# Minibinder mutations against a MoaF-related domain-containing protein

The target was a MoaF-related domain-containing protein from Liquorilactobacillus nagelii.

Target sequence: MVKYKIVGHEYLFDFGENAKYQLKFKSETELEVKVVADSYFKSGIVNHFTIEMTEVRDGLYLLTWTEPDSGNTVSHVDDFTAKVAYTNITNVPDNQFWRLKGTIKQLKD

Starting binder sequence: QPFDDFELLASLGPPTKAELPRLRRRAEDMLAEIGDVLPEEIDRFLEVLVGHVERAREAQRARRERQ

Folding the sequences together gives this model.
């Protein structure tokens, strides 16, 4: 039985010109996100989130979390086999949302 | 549809049984572009999505109480 091991690895999640992030999976519950490109935030900003990580099938993950400071509710459908990611971000307080499709690339570690 | 999460997340209480058909449709939408998805994979995704919505609604309530 082969399972993807994403904990301990870092990935570039590329959702387009102004939506690129490095995700480091520090544990099954701890995610570090570094902004590479974003319309509102400067490159290099690092955020730390507590997440829930669920493997739906080998290499297919659902990541779910909330961001208390921003009010964002976030989920990802991450297909590490196909190297495709879908992000779903909803901010109820500010009536904003983002639905993006992108790619996943493992970085050196 | 993928953009209907405002209605799912704006409610103040835990997810109800009446909401399950809509949550299942949302789970299917989120997996629509994934190939060869099995019914049991949708069921697992739905279970996680229900929990996620519950926790997100709790976070929204907590944020409002701090304000």

Every structure and binding outcome described here was computed, not measured.

## Round 1: Asp36→Arg and His52→Ile

This pair of binder mutations was predicted to be strongly unfavorable for binding. Loop residue Asp36 had made a backbone hydrogen bond to target Arg57. His52, in helix 3, had rested against target Thr64, Trp65 and Thr73 and hydrogen-bonded to the Val74 backbone. The variant could not be placed reliably, perhaps because arginine repelled Arg57 or because isoleucine's side chain cannot hydrogen-bond.

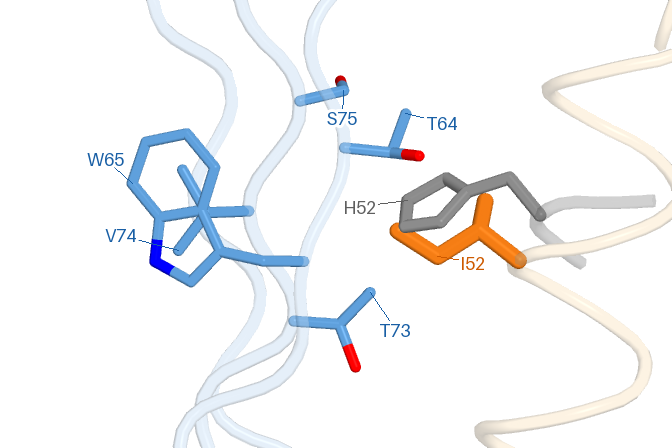
His52→Ile near target Thr64, Trp65, Thr73, Val74 and Ser75, with the old side chain gray, the new one orange and target residues blue. Throughout, dashed lines are the polar contacts of just the one model drawn; a bond that most other predictions lack is treated as absent in the text.

## Round 2: Ile34→Leu and Phe45→Tyr

The computed annotation for this pair was sharply affinity-reducing. Ile34, in a loop, had touched target Leu60 and Val77, and Phe45, in helix 3, had touched target Leu62 and Val77. No dependable pose emerged. This nonpolar patch may have suited neither leucine's different branching nor tyrosine's added hydroxyl.

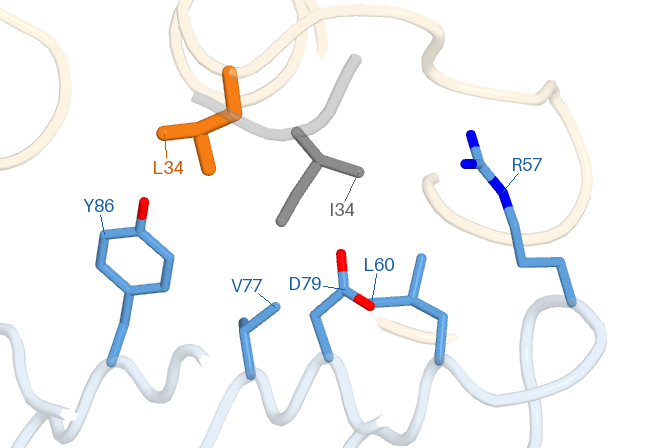
Ile34→Leu overlaid on the earlier pose, with target Arg57, Leu60, Val77, Asp79 and Tyr86.

## Round 3: Ala56→Val and Arg66→Gln

Relative to the current lead, still the starting design, these helix 3 mutations greatly lowered predicted affinity. Val56 kept alanine's contact with target Thr73, while Gln66 lost arginine's faint touch on target Pro68. Binder His52 lost its hydrogen bond and Ala59 left target Thr66, suggesting that the bulkier valine may have nudged the helix.

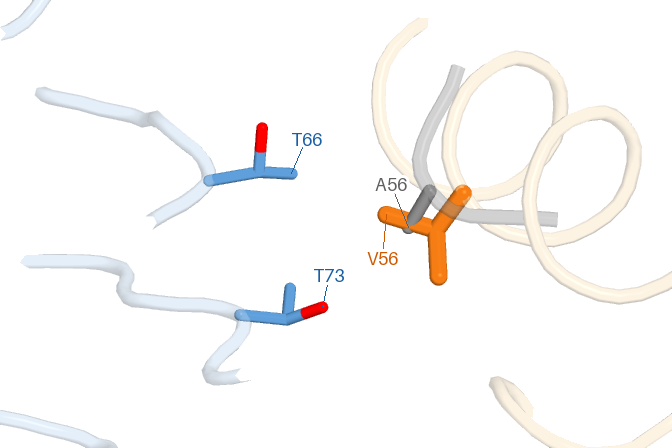
Ala56→Val with target Thr66 and Thr73.

## Round 4: Leu9→Val and His52→Phe

These mutations were modelled as highly unfavorable for binding. Shortening Leu9 in helix 1 kept the contact with target Thr90 but gave up Thr73. Phe52 lay against target Thr64, Thr73 and Ser75, but its ring could not supply the hydrogen bond to Val74. New hydrogen bonds from binder Gln60 and Arg66 apparently did not compensate.

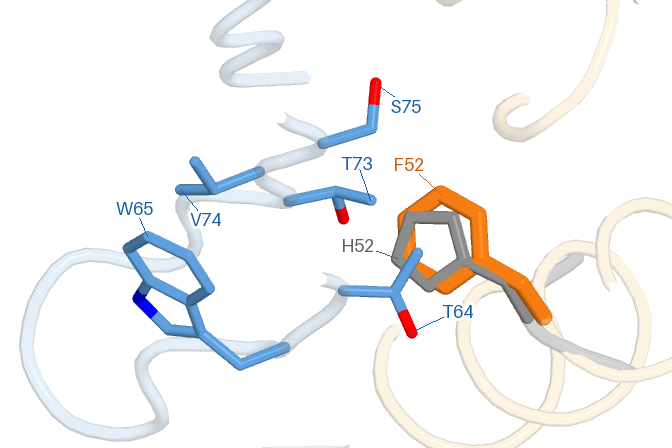
His52→Phe with target Thr64, Trp65, Thr73, Val74 and Ser75.

## Round 5: Phe3→Trp and Ala10→Val

The predicted effect was strongly affinity-reducing. Phe3, in the N-terminal loop, had grazed target Arg99, whereas tryptophan found no stable contact. Position 10 in helix 1 only brushed target Val92, before and after. These small contact changes did not explain the drop.

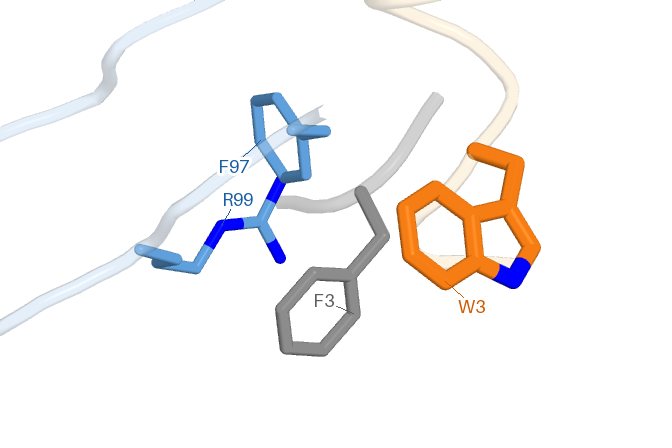
Phe3→Trp with target Phe97 and Arg99.

## Round 6: Leu31→Phe and His52→Gln

Against the current lead, this pair lowered modelled affinity substantially. Leu31, in helix 2, had scarcely reached target Val77, and the variant's placement was uncertain. Glutamine can hydrogen-bond but may have missed histidine's ring packing on target Thr64 and Thr73. The larger Phe31 could equally have disturbed the fold.

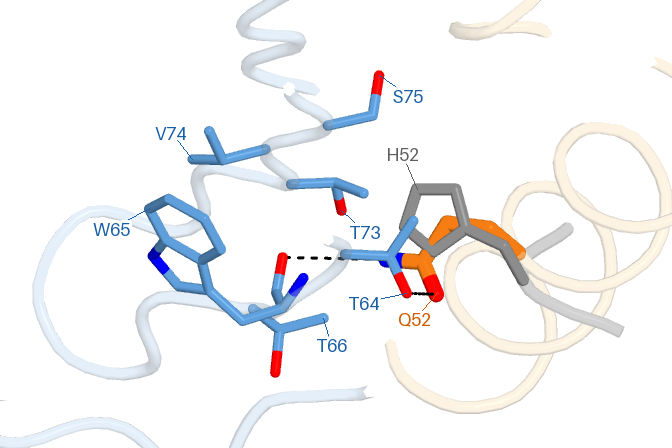
His52→Gln with target Thr64, Trp65, Thr66, Thr73, Val74 and Ser75.

## Round 7: Asp5→Gln and Arg63→Leu

This combination was predicted to be very unfavorable for binding. Position 5 in helix 1 moved its contact from target Thr90 to Phe97. In helix 3, Arg63 had hydrogen-bonded to the backbone of target Pro68 and Asp69 and leaned on Gly71, whereas leucine only skimmed Pro68 and Gly71. The two effects could not be separated.

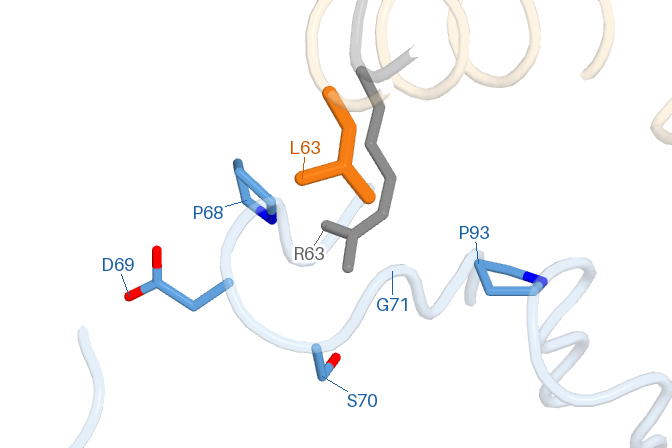
Arg63→Leu with target Pro68, Asp69, Ser70, Gly71 and Pro93.

## Round 8: Asp5→Phe and Met30→Tyr

The modelled annotation was severely affinity-reducing. Asp5 had sat against target Thr90, and Met30, in helix 2, against target Val77. No reliable complex was obtained, possibly because rigid aromatic rings crowded sites that had held a small or flexible side chain.

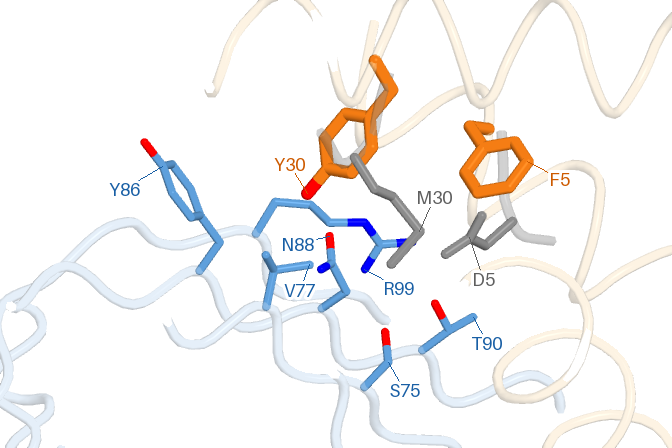
Met30→Tyr and Asp5→Phe overlaid on the earlier pose, with target Ser75, Val77, Tyr86, Asn88, Thr90 and Arg99.

## Round 9: Glu41→Arg and Arg44→Glu

With the current lead as the baseline, this charge swap in helix 3 sharply lowered predicted affinity. Glu41 had packed against target Val56 and Arg57 and formed a salt bridge with the latter, while Arg44 only grazed Val56. The pose became uncertain, plausibly because an attraction to Arg57 had turned into a repulsion.

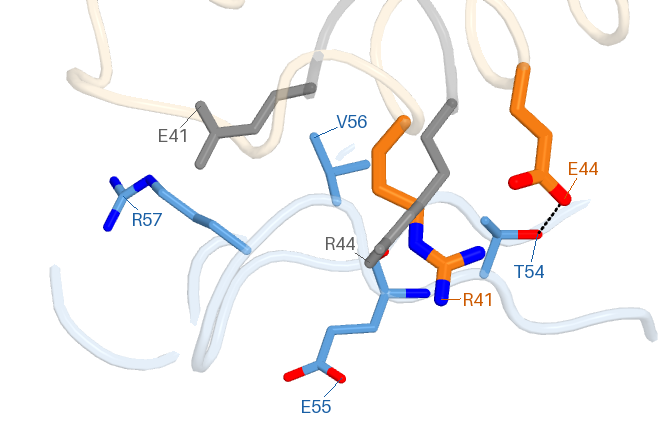
Glu41→Arg and Arg44→Glu with target Thr54, Glu55, Val56 and Arg57.

## Round 10: Phe45→Ala and Arg63→Leu

This pair was predicted to be favorable for binding and became the current lead. Ala45 gave up most of phenylalanine's contact with target Leu62 and Val77. Leu63 traded arginine's hydrogen bonds for nonpolar contact with target Pro93. Binder Leu9 reached target Val92, Phe3 and Arg66 gained hydrogen bonds involving backbone atoms, and Arg26 no longer sat near the like charge of target Arg99.

Removing the ring may have let the binder settle differently. Leu63 had also appeared in round 7, so its effect seemed to depend on its partner mutation.

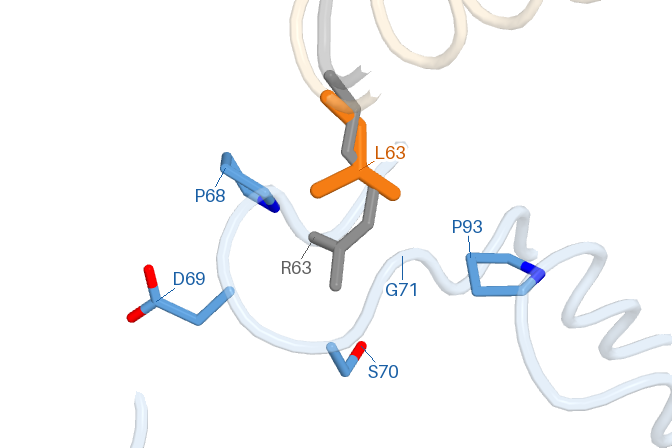
Arg63→Leu with target Pro68, Asp69, Ser70, Gly71 and Pro93.

## Round 11: Glu33→His and Gln60→Glu

The computed effect was strongly affinity-reducing. Loop residue Glu33 had contacted target Tyr86. Gln60, in helix 3, had touched target Val92 and hydrogen-bonded to the Gly71 backbone. The variant had no trustworthy pose. Glutamate lacks the amide donor that probably made that bond, though His33 may also have contributed.

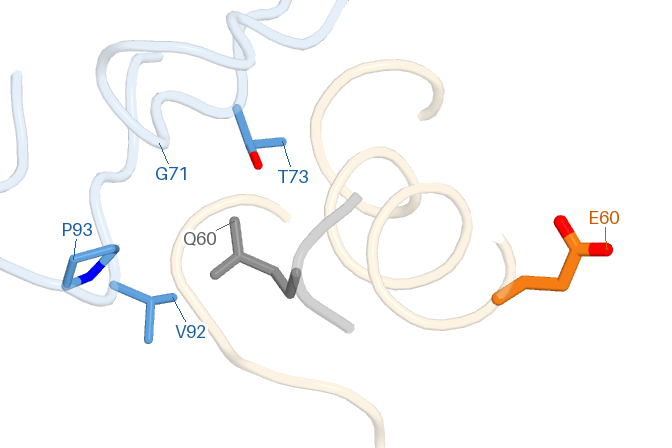
Gln60→Glu overlaid on the earlier pose, with target Gly71, Thr73, Val92 and Pro93.

## Round 12: Phe6→Met and Glu33→Tyr

Compared with the current lead, these mutations raised predicted affinity, and both were carried forward. In helix 1, Met6 kept contact with target Thr90, Val92, Asn95 and Gln96, exchanging Phe97 for Asn91. Tyr33 kept target Tyr86, added Val77 and Asp79, and hydrogen-bonded to Asp79. Binder Asp36 also gained a salt bridge with target Arg57.

A ring tipped with a hydroxyl plausibly suited this partly nonpolar, partly acidic patch, but neither mutation was tested alone.

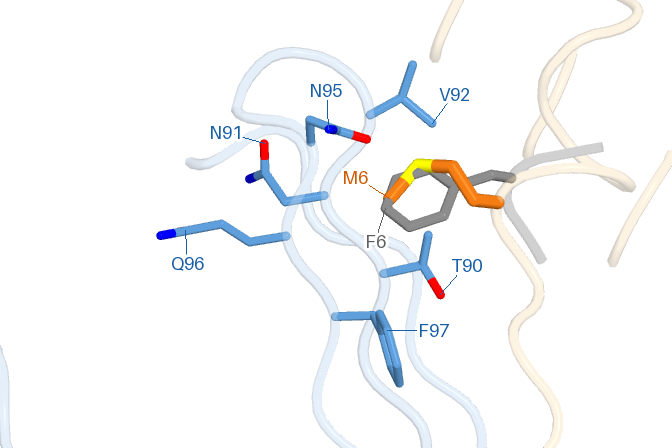
Phe6→Met with target Thr90, Asn91, Val92, Asn95, Gln96 and Phe97.

## Round 13: Met6→Thr and His52→Asn

This pair was modelled as strongly unfavorable for binding. Thr6 retained only target Thr90 from methionine's broad footprint. Asn52 retained target Thr64 but lost Thr73 and the hydrogen bond to Val74. Both replacements were probably too small for their sites, and binder Arg26 again approached target Arg99.

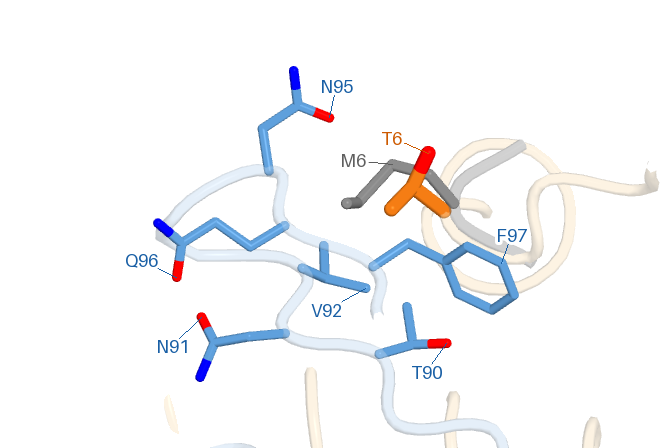
Met6→Thr with target Thr90, Asn91, Val92, Asn95, Gln96 and Phe97.

## Round 14: Tyr33→Leu and Gln60→Arg

The predicted annotation was affinity-reducing. Leu33 touched only target Tyr86 and could not hydrogen-bond to Asp79. Arg60 stayed on target Val92 but lost the bond to Gly71. Binder Ile34 shifted onto target Val77 and Tyr86, and Asp36 lost its salt bridge. The added nonpolar contact apparently did not repay the polar losses.

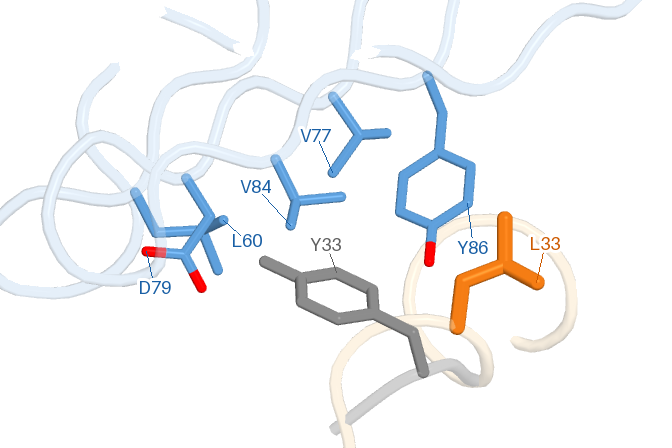
Tyr33→Leu with target Leu60, Val77, Asp79, Val84 and Tyr86.

## Round 15: Arg26→His and Arg44→Lys

Relative to the current lead, this pair lowered computed affinity. Arg26, in helix 2, had hydrogen-bonded to target Ser75, but the shorter histidine made no lasting contact. Lys44 preserved arginine's contact with target Thr54 and added a hydrogen bond to the Glu55 backbone.

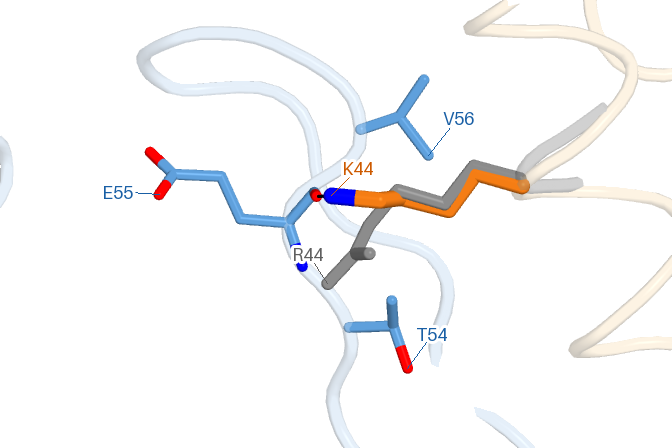
Arg44→Lys with target Thr54, Glu55 and Val56.

## Round 16: Asp29→Ser and Arg44→Lys

These mutations were predicted to be roughly neutral for binding and were not kept. Asp29, in helix 2, had no steady target contact, and serine only brushed target Arg99. Lys44 repeated its contacts from round 15. Its apparent tolerance here pointed to Arg26→His as the likelier cause of that round's decline.

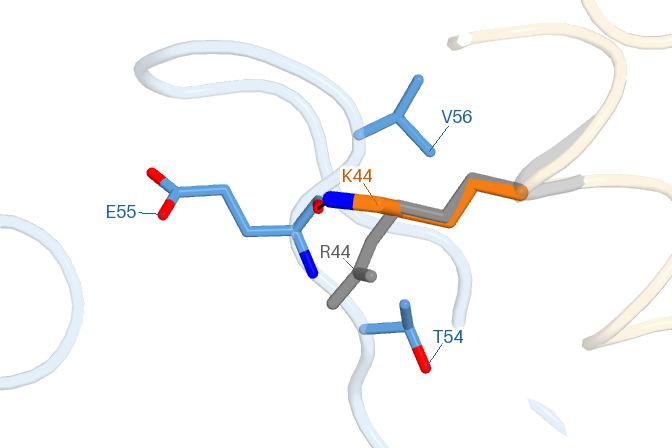
Arg44→Lys with target Thr54, Glu55 and Val56.

## Round 17: Met6→Arg and Gln60→Met

The modelled effect was affinity-reducing. Arg6 kept only target Asn95, while Met60 lay against target Gly71 and Val92 without glutamine's hydrogen bond. The binder shifted, gaining contacts near its N terminus but pulling its Leu9 off target Thr73 and Thr90. A charged side chain may have fitted poorly on the uncharged surface that Met6 had covered.

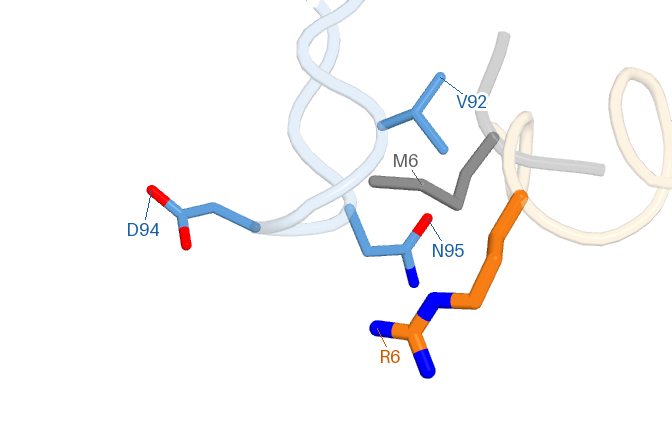
Met6→Arg, with the old binder overlaid on the new pose, beside target Val92, Asp94 and Asn95.

## Round 18: Tyr33→Lys and Glu41→Tyr

Against the current lead, this pair greatly lowered predicted affinity. No convincing pose remained. Lysine might have paired with target Asp79 but offered no ring for Val77 and Tyr86. Tyr41, like Arg41 in round 9, removed the acidic partner of target Arg57.

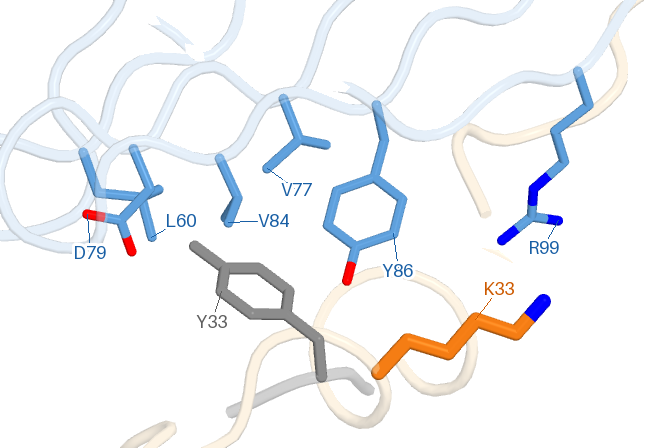
Tyr33→Lys overlaid on the earlier pose, with target Leu60, Val77, Asp79, Val84, Tyr86 and Arg99.

## Round 19: Phe3→Tyr and Leu63→Ile

This pair was computed to be about neutral for binding and was not adopted. Phe3 had grazed target Asn88 and Arg99, while Tyr3 made a backbone hydrogen bond to Arg99. Ile63 exchanged leucine's packing on target Pro93 for light touches on Pro68, Gly71 and Pro93. Small gains and losses may have cancelled.

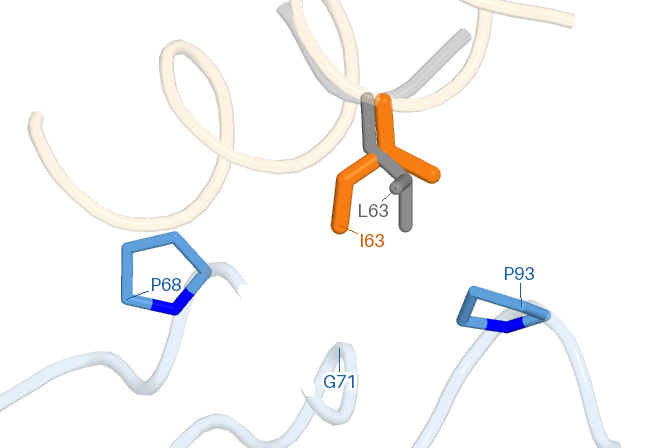
Leu63→Ile with target Pro68, Gly71 and Pro93.

## The final design and what the target wants

The best design came from round 12 and carried Phe6→Met, Glu33→Tyr, Phe45→Ala and Arg63→Leu. It was predicted to bind better than the start, with a confidently modelled interface.

Final binder sequence: QPFDDMELLASLGPPTKAELPRLRRRAEDMLAYIGDVLPEEIDRALEVLVGHVERAREAQRALRERQ

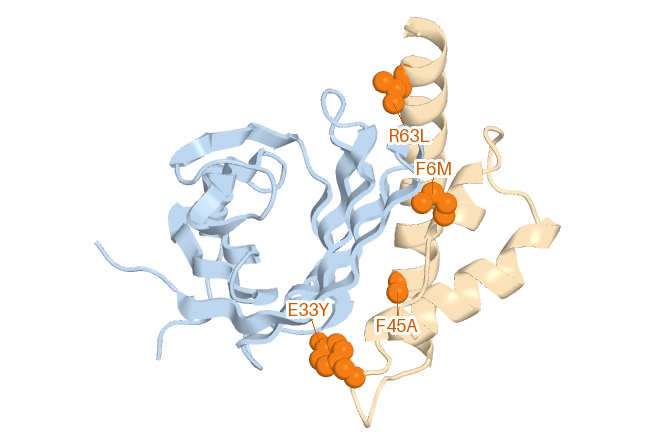
The final complex, with the target pale blue, the binder pale orange and side chains that differ from the start as orange spheres.

Because mutations came in pairs, preferences at single positions remained inferences. The predictions favored nonpolar side chains of moderate size over the target's strands: binder Met6 and Leu9 around target Thr90 and Val92, and binder Met30, Ile34 and Val48 across target Leu60, Leu62 and Val77. They also favored alanine at binder positions 45 and 56, and accepted leucine or isoleucine at 63 beside target Pro93.

The favored polar anchors were binder His52 and Gln60, bonding to the backbone of target Val74 and Gly71, and binder Arg26, reaching target Ser75. Binder Tyr33 supplied both a ring for target Val77 and Tyr86 and a hydroxyl for Asp79, while acidic binder Asp36 and Glu41 complemented target Arg57.

The predictions argued against replacing these anchors, particularly His52, placing positive charge at binder positions 36 or 41, putting a short or charged residue at 6, and adding bulk at 30, 45 or 56.